The target is a GIY-YIG nuclease family protein from Streptomyces platensis.

Target sequence: MAERTALYRLYDAEDRLIYVGVTKDPKARFRQHRADKPWWPEVAMKDVEWHVDSESALAEERKLIRDELPRHNERGRAWLPELGVRPAETTGVAGFVHSVYGFLKHVVETDTPLIITRHGKPIAILSPYPRVDPIAKNT

Starting minibinder sequence: MKKDKIIQRIAFRDDDGKVITYEIYKNGKLIEIELNEKPDEEYPASFEKYINGELKYEKYFKDKKKAKKFFNELIKKQ

The predicted pose of the binder on its target:
Amino acid sequence: MAERTALYRLYDAEDRLIYVGVTKDPKARFRQHRADKPWWPEVAMKDVEWHVDSESALAEERKLIRDELPRHNERGRAWLPELGVRPAETTGVAGFVHSVYGFLKHVVETDTPLIITRHGKPIAILSPYPRVDPIAKNT
Amino acid sequence: MKKDKIIQRIAFRDDDGKVITYEIYKNGKLIEIELNEKPDEEYPASFEKYINGELKYEKYFKDKKKAKKFFNELIKKQ
Repeated sequence: MAERTALYRLYDAEDRLIYVGVTKDPKARFRQHRADKPWWPEVAMKDVEWHVDSESALAEERKLIRDELPRHNERGRAWLPELGVRPAETTGVAGFVHSVYGFLKHVVETDTPLIITRHGKPIAILSPYPRVDPIAKNT
Repeated sequence: MKKDKIIQRIAFRDDDGKVITYEIYKNGKLIEIELNEKPDEEYPASFEKYINGELKYEKYFKDKKKAKKFFNELIKKQ
């Protein structure tokens, strides 16, 4: 039997998407997040979209995580734990090609480097263009 | 250009706050979009959209001005 399933999007005060999830009970899920997520105070807007079934909601959730890279969705960010650093923005080569504009936009907007991997190993990094103060003049 | 739709607006206050409801009949469907302003809540402004009684969307805002802007834009798109 198909059960209606909600896709929810959480935004900060700057209208940035910071978390996406799927649930059959948004009110209960938000109470749970309010109790156990240290970032909950960042949430300025909660958006709930009801889907006909879980498969539809989960498909959109995967697309949003891939395309928008919400900063608090940990599963999309912790791909290279063997590097011994805090979780960083990462993607495989195929993921990067699929979502080039999304990754470029995210890197520029968040000033955060993106690590590109192949077979679980980092092979490249996409970094924001550094600023050079013209008065501090190069040599 | 002439459109075949009927728009009815109802505004009232209850114990919790202000309510504005639009009922829109269009193409054999009833669309209901309701804005709630509840000043004592953590997210004091919210709206819901129903199609033929089935809830489709909910939005909850800390900023009442943003809520009214999105609500008005949603009404205009109908």

All structures and binding effects described here are computational predictions that experiments have yet to confirm.

## Variant 1: E42W

With E42W, in a binder loop, the modelled interaction gets weaker. The glutamate forms a salt bridge with target R34, whereas tryptophan only rests against that arginine. The added surface apparently cannot replace the charge pairing.

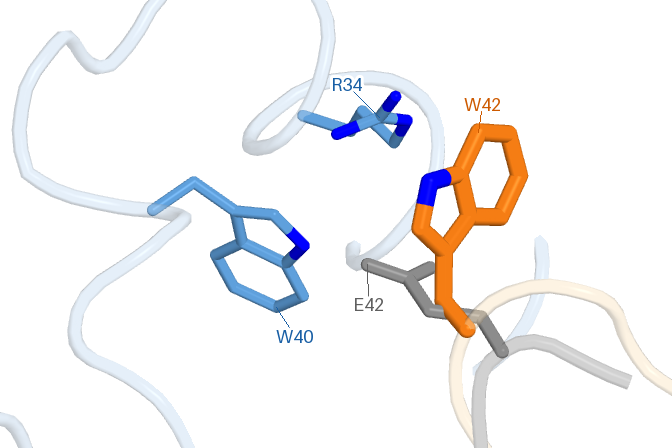
E42W beside target R34 and W40, with the old side chain gray, the new one orange and target residues blue. Dashes in these pictures mark polar contacts in a single prediction; only those that persist from model to model count as bonds in the text.

## Variant 2: E58D

E58D, in the binder's fifth strand, is far inferior by the score. E58 pairs its backbone with target V48, packs against that valine and hydrogen-bonds to target W50. With aspartate, no reliable binding arrangement emerges. The charge is unchanged, so the extra reach of glutamate probably matters.

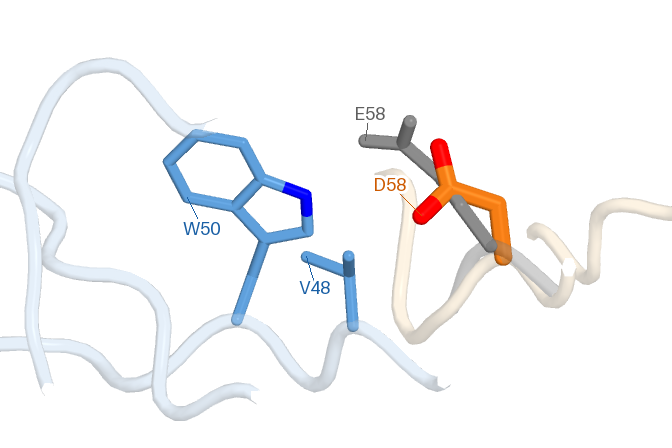
E58D with target V48 and W50.

## Variant 3: E42R

The loop change E42R makes the modelled interaction much weaker. The binder can no longer be placed with confidence. Putting a positive charge where glutamate pairs with target R34 plausibly turns attraction into repulsion.

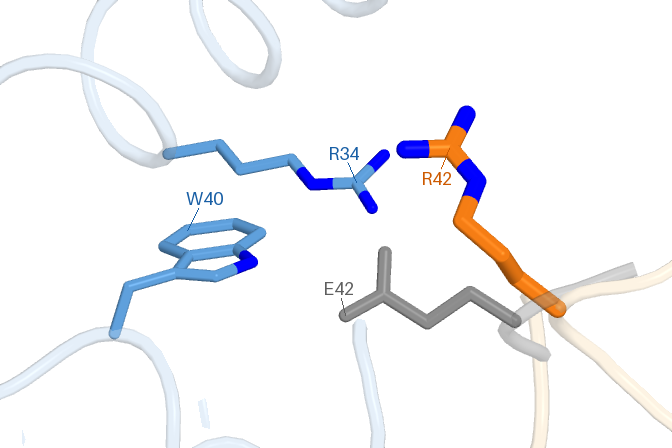
E42R overlaid on the incumbent's pose, near target R34 and W40.

## Variant 4: Y43N

Y43N, at the next loop position, scores far below the incumbent. The tyrosine hydrogen-bonds to the backbone of target V43 and lies against target V43, A44 and K46. Asparagine merely grazes K46, suggesting that it is too small to cover this patch.

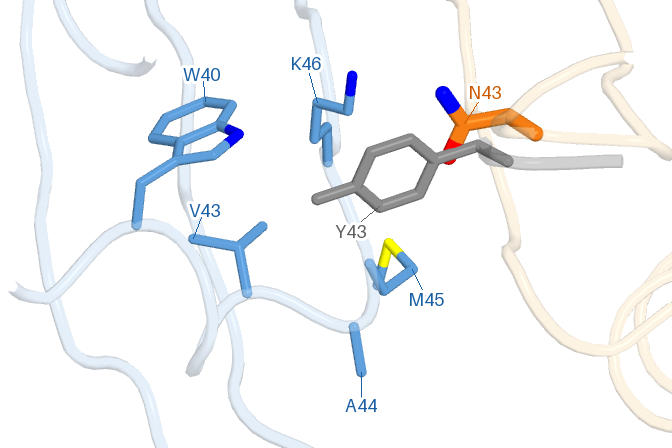
Y43N among target W40, V43, A44, M45 and K46.

## Variant 5: K56D

The modelled interaction weakens with K56D in the fifth strand. Both residues make the same backbone hydrogen bond with target W50, so the contacts do not explain the loss. Aspartate's poor fit to strands or its negative charge may contribute.

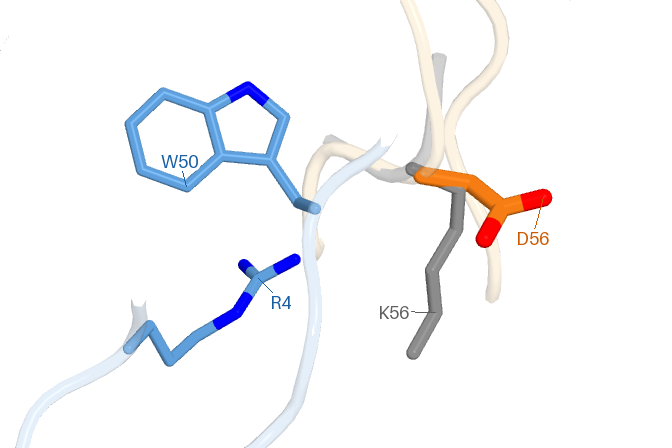
K56D near target R4 and W50.

## Variant 6: L55F

L55F, in the same strand, is much inferior by the score. Leucine makes a backbone hydrogen bond to target R4 and nestles against target W50. The phenylalanine variant has no dependable pose, which suggests that hydrophobicity alone is insufficient here.

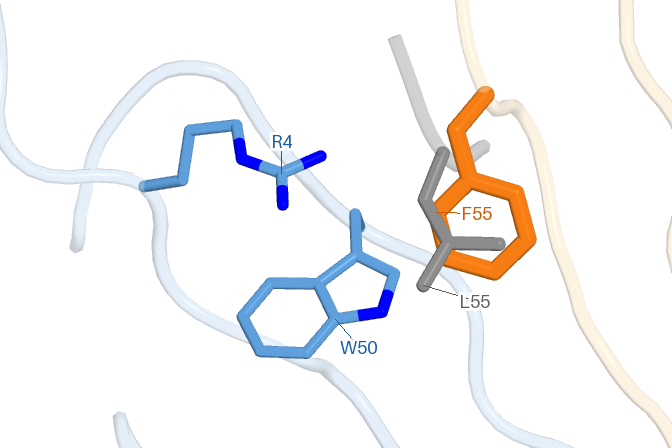
L55F with target R4 and W50.

## Variant 7: Y60P and K66S

Combining Y60P in the fifth strand with K66S in the helix greatly weakens the modelled interaction. In the incumbent, Y60 packs and pairs backbones with target K46, while K66 bonds to the backbone of target A13 and forms a salt bridge with target D15. The variant's placement is uncertain. Proline lacks the amide hydrogen used in strand pairing, and serine lacks lysine's reach and charge, so either could be responsible.

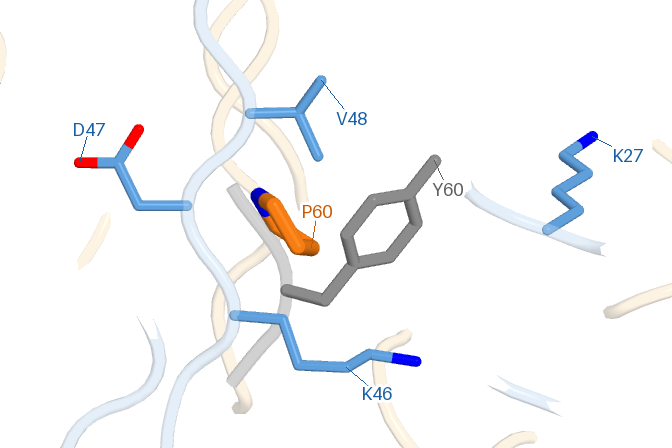
Y60P overlaid on the incumbent's pose, with target K27, K46, D47 and V48.

## Variant 8: Y57L

Y57L, also in the fifth strand, leaves the score about level and is not kept. Tyrosine packs against target E49, while leucine only brushes target D47 through W50. The aromatic contact seems dispensable.

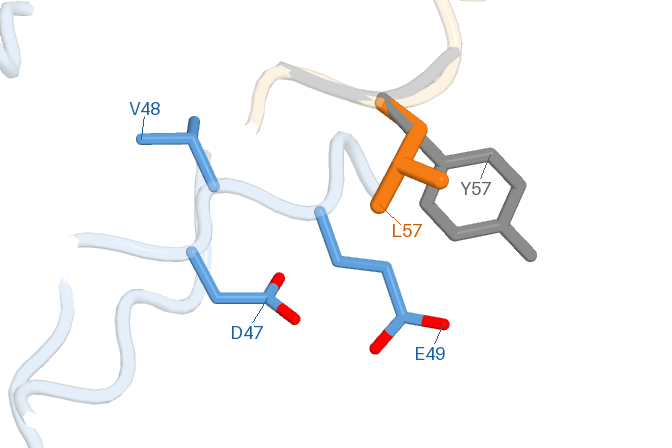
Y57L beside target D47, V48 and E49.

## Variant 9: Y57K

With Y57K, the modelled interaction gets stronger, and this variant becomes the incumbent. Lysine gives up the packing against target E49 and only skims target V48, so direct contacts do not account for the gain. A positive charge near the acidic target residues D47 and E49 may offer an attraction that tyrosine and leucine cannot.

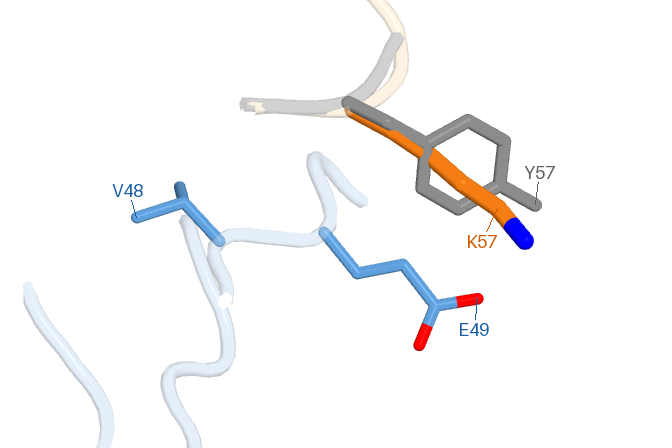
Y57K beside target V48 and E49.

## Variant 10: E48T

E48T, in the binder's fourth strand, is superior by the score and is carried forward with Y57K. Neither residue makes lasting contact with the target. The effect may be indirect, through threonine's preference for strands or the removal of a negative charge.

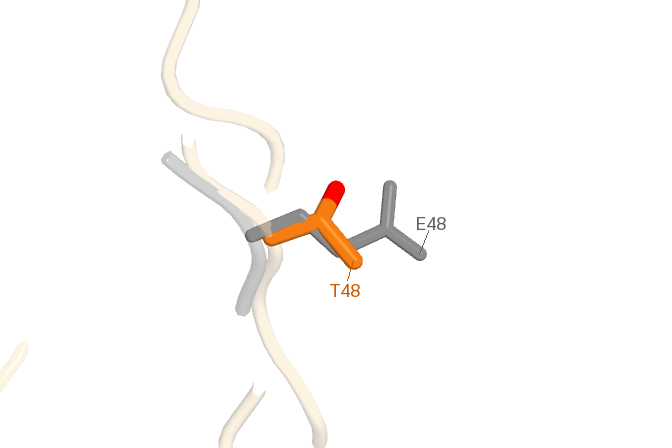
E48T, with no target residue close enough to draw.

## Variant 11: K68E

The helix change K68E leaves the modelled interaction essentially unchanged, and the incumbent stays. Position 68 has no stable target contact before or after. Elsewhere, binder Y43 stops packing against target V43, with no evident net cost.

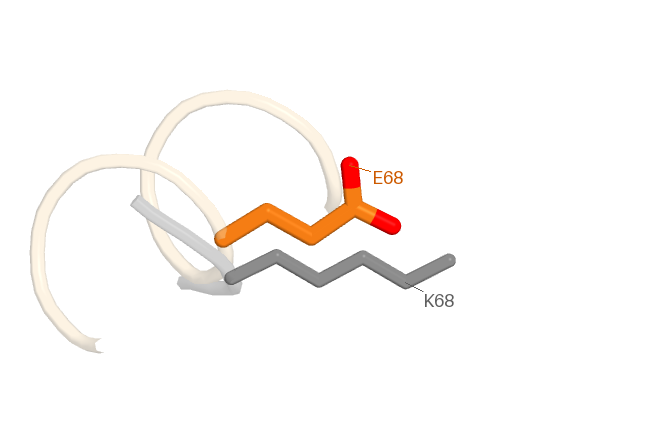
K68E, with no target residue within drawing range.

## Variant 12: L55W

L55W is inferior to the incumbent by the score. Tryptophan retains the backbone bond to target R4 and the packing against target W50, but neighbouring binder E54 loses its packing against R4. The large ring may disturb this end of the strand.

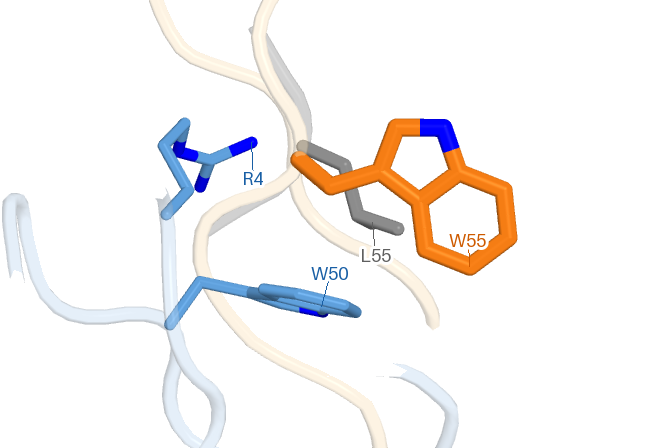
L55W near target R4 and W50.

## Variant 13: L55V and K56T

Together, L55V and K56T score about the same as the incumbent and are not adopted. Valine preserves leucine's contacts with target R4 and W50, and threonine maintains the backbone pairing with W50. Both are branched residues suited to strands, which may explain the tolerance.

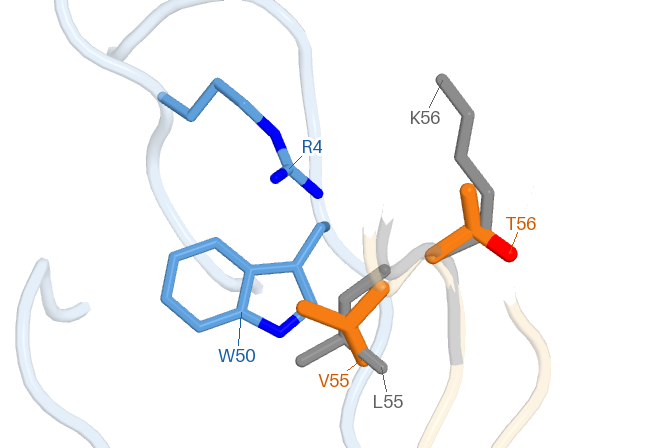
L55V and K56T with target R4 and W50.

## Variant 14: Y43Q and L55K

The modelled interaction becomes much weaker with Y43Q and L55K. Glutamine keeps the bond to the backbone of target V43 and both packs against and hydrogen-bonds to target K46, but no longer covers target A44. Lysine keeps the backbone bond to target R4 but loses the packing against target W50, and binder E54 stops packing against R4.

Elsewhere, binder E42 gains a hydrogen bond to target W40, and binder K57 forms a salt bridge with target D47 while approaching the like-charged target R9. The new polar contacts apparently fail to offset the lost packing, although the two changes cannot be judged separately.

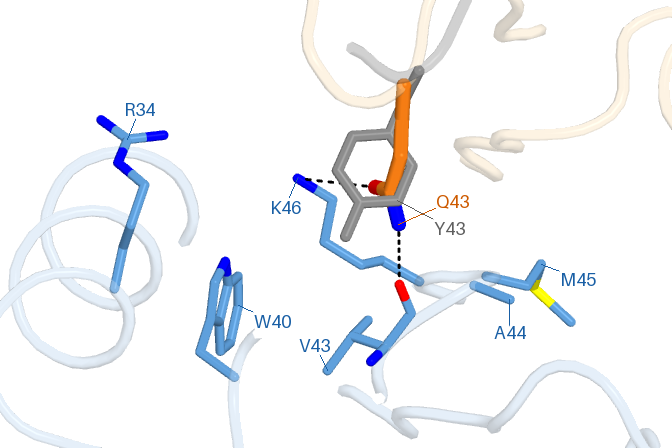
Y43Q among target R34, W40, V43, A44, M45 and K46.

## Variant 15: E42M

E42M weakens the modelled interaction. The salt bridge with target R34 disappears, and methionine finds no lasting partner. Binder K62 gains a hydrogen bond to the backbone of target P41, seemingly too little to compensate.

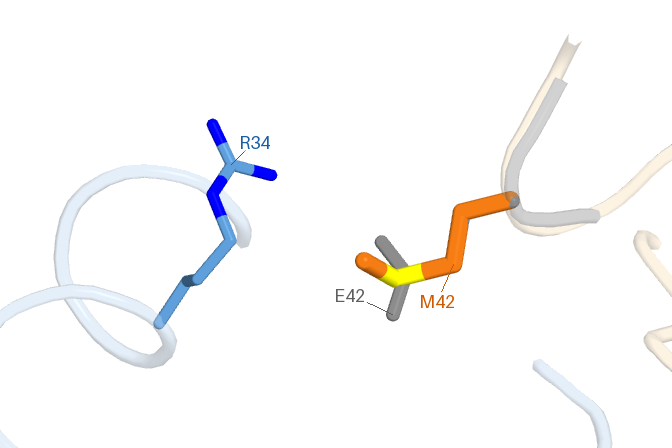
E42M beside target R34.

## Variant 16: K57A and E58H

The pair K57A and E58H is far inferior by the score. Position 57 has only glancing contacts with either residue. Histidine holds the backbone pairing with target V48 but loses the packing against it and the hydrogen bond to target W50. That fits the sensitivity seen with E58D, though removing the charge of K57 may also contribute.

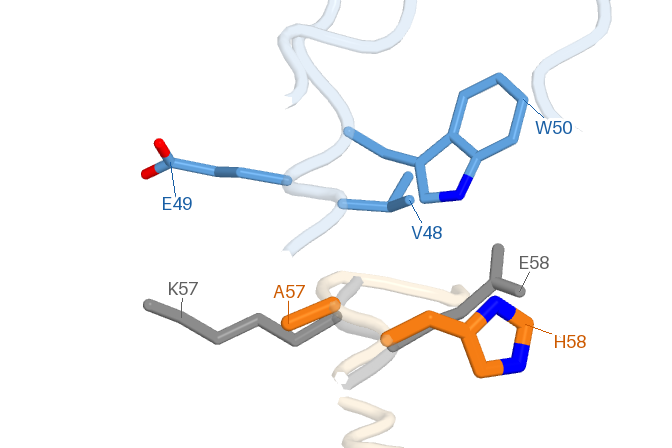
K57A and E58H with target V48, E49 and W50.

## Variant 17: N52D and K68E

With N52D in a binder loop and K68E in the helix, the modelled interaction gets stronger, and both join the incumbent. Neither position has a persistent target contact before or after, leaving the gain unexplained. Since K68E alone makes little difference, the benefit probably comes from N52D or from the combination.

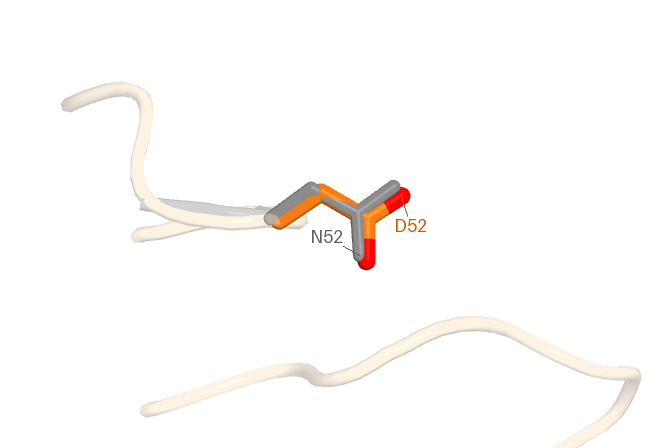
N52D, with no target residue near enough to show.

## Variant 18: L55E

L55E sharply weakens the modelled interaction. Glutamate retains the backbone bond to target R4 and the packing against target W50, and even adds a hydrogen bond to W50. These contacts do not explain the drop; one possibility is the cost of shielding a charge from water beside the aromatic ring.

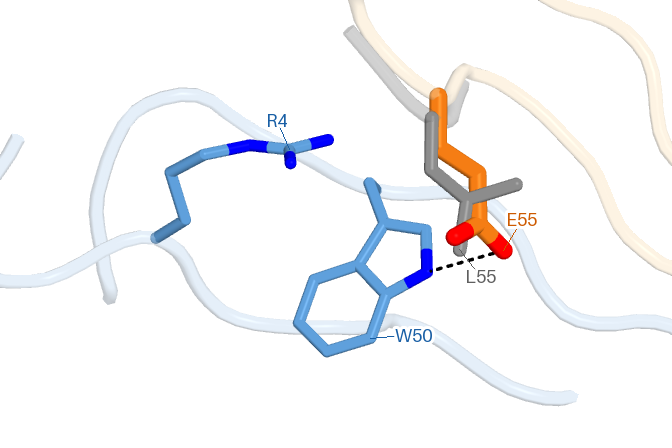
L55E near target R4 and W50.

## Variant 19: E42Q

By the score, E42Q is inferior to the incumbent. The salt bridge with target R34 dwindles to a faint touch. Glutamine has nearly the shape of glutamate, so the result points to negative charge as the useful feature.

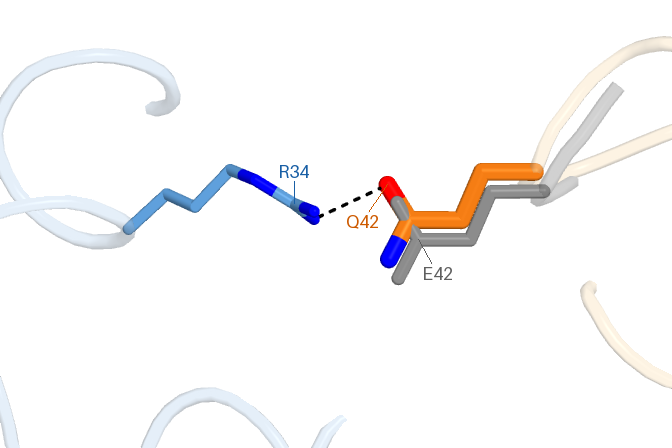
E42Q beside target R34.

## The resulting design

The best design overall is variant 17, carrying E48T, N52D, Y57K and K68E. Its modelled interaction is much stronger than that of the starting design, and its interface is predicted with confidence.

Final sequence: MKKDKIIQRIAFRDDDGKVITYEIYKNGKLIEIELNEKPDEEYPASFTKYIDGELKKEKYFKDKKKAEKFFNELIKKQ

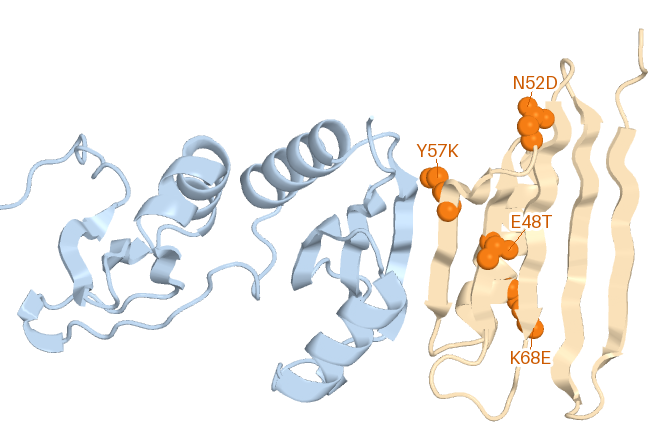
The final complex, with the target pale blue, the binder pale orange and the side chains that differ from the start as orange spheres.

## What this target wants from a binder

The predictions favor a binder that pairs along the target's A44 to W50 strand. Binder K56, E58, Y60 and K62 make backbone hydrogen bonds with target W50, V48, K46 and A44, respectively. Salt bridges link binder E54 to target R4, K59 to target D47 and K66 to target D15, while F61 lies against target M45. None of these last four binder positions is varied on its own.

Among the side chains tested, the predictions favor a negative charge at binder position 42 for target R34, tyrosine at 43 to cover target A44 and K46, and glutamate at 58 to reach target W50. Position 55 suits a modest aliphatic residue against W50: leucine, or valine when paired with T56. Lysine is preferred at 57, near the target's acidic residues. Binder T48 and the D52/E68 pair help without steady target contacts, so positions outside the interface also deserve attention.

The predictions argue against neutralizing or reversing the charge at 42, shrinking 43 or 58, placing aromatic or charged residues at 55, and using aspartate at 56. Proline in the pairing strand is probably also best avoided, though that evidence comes from a double change.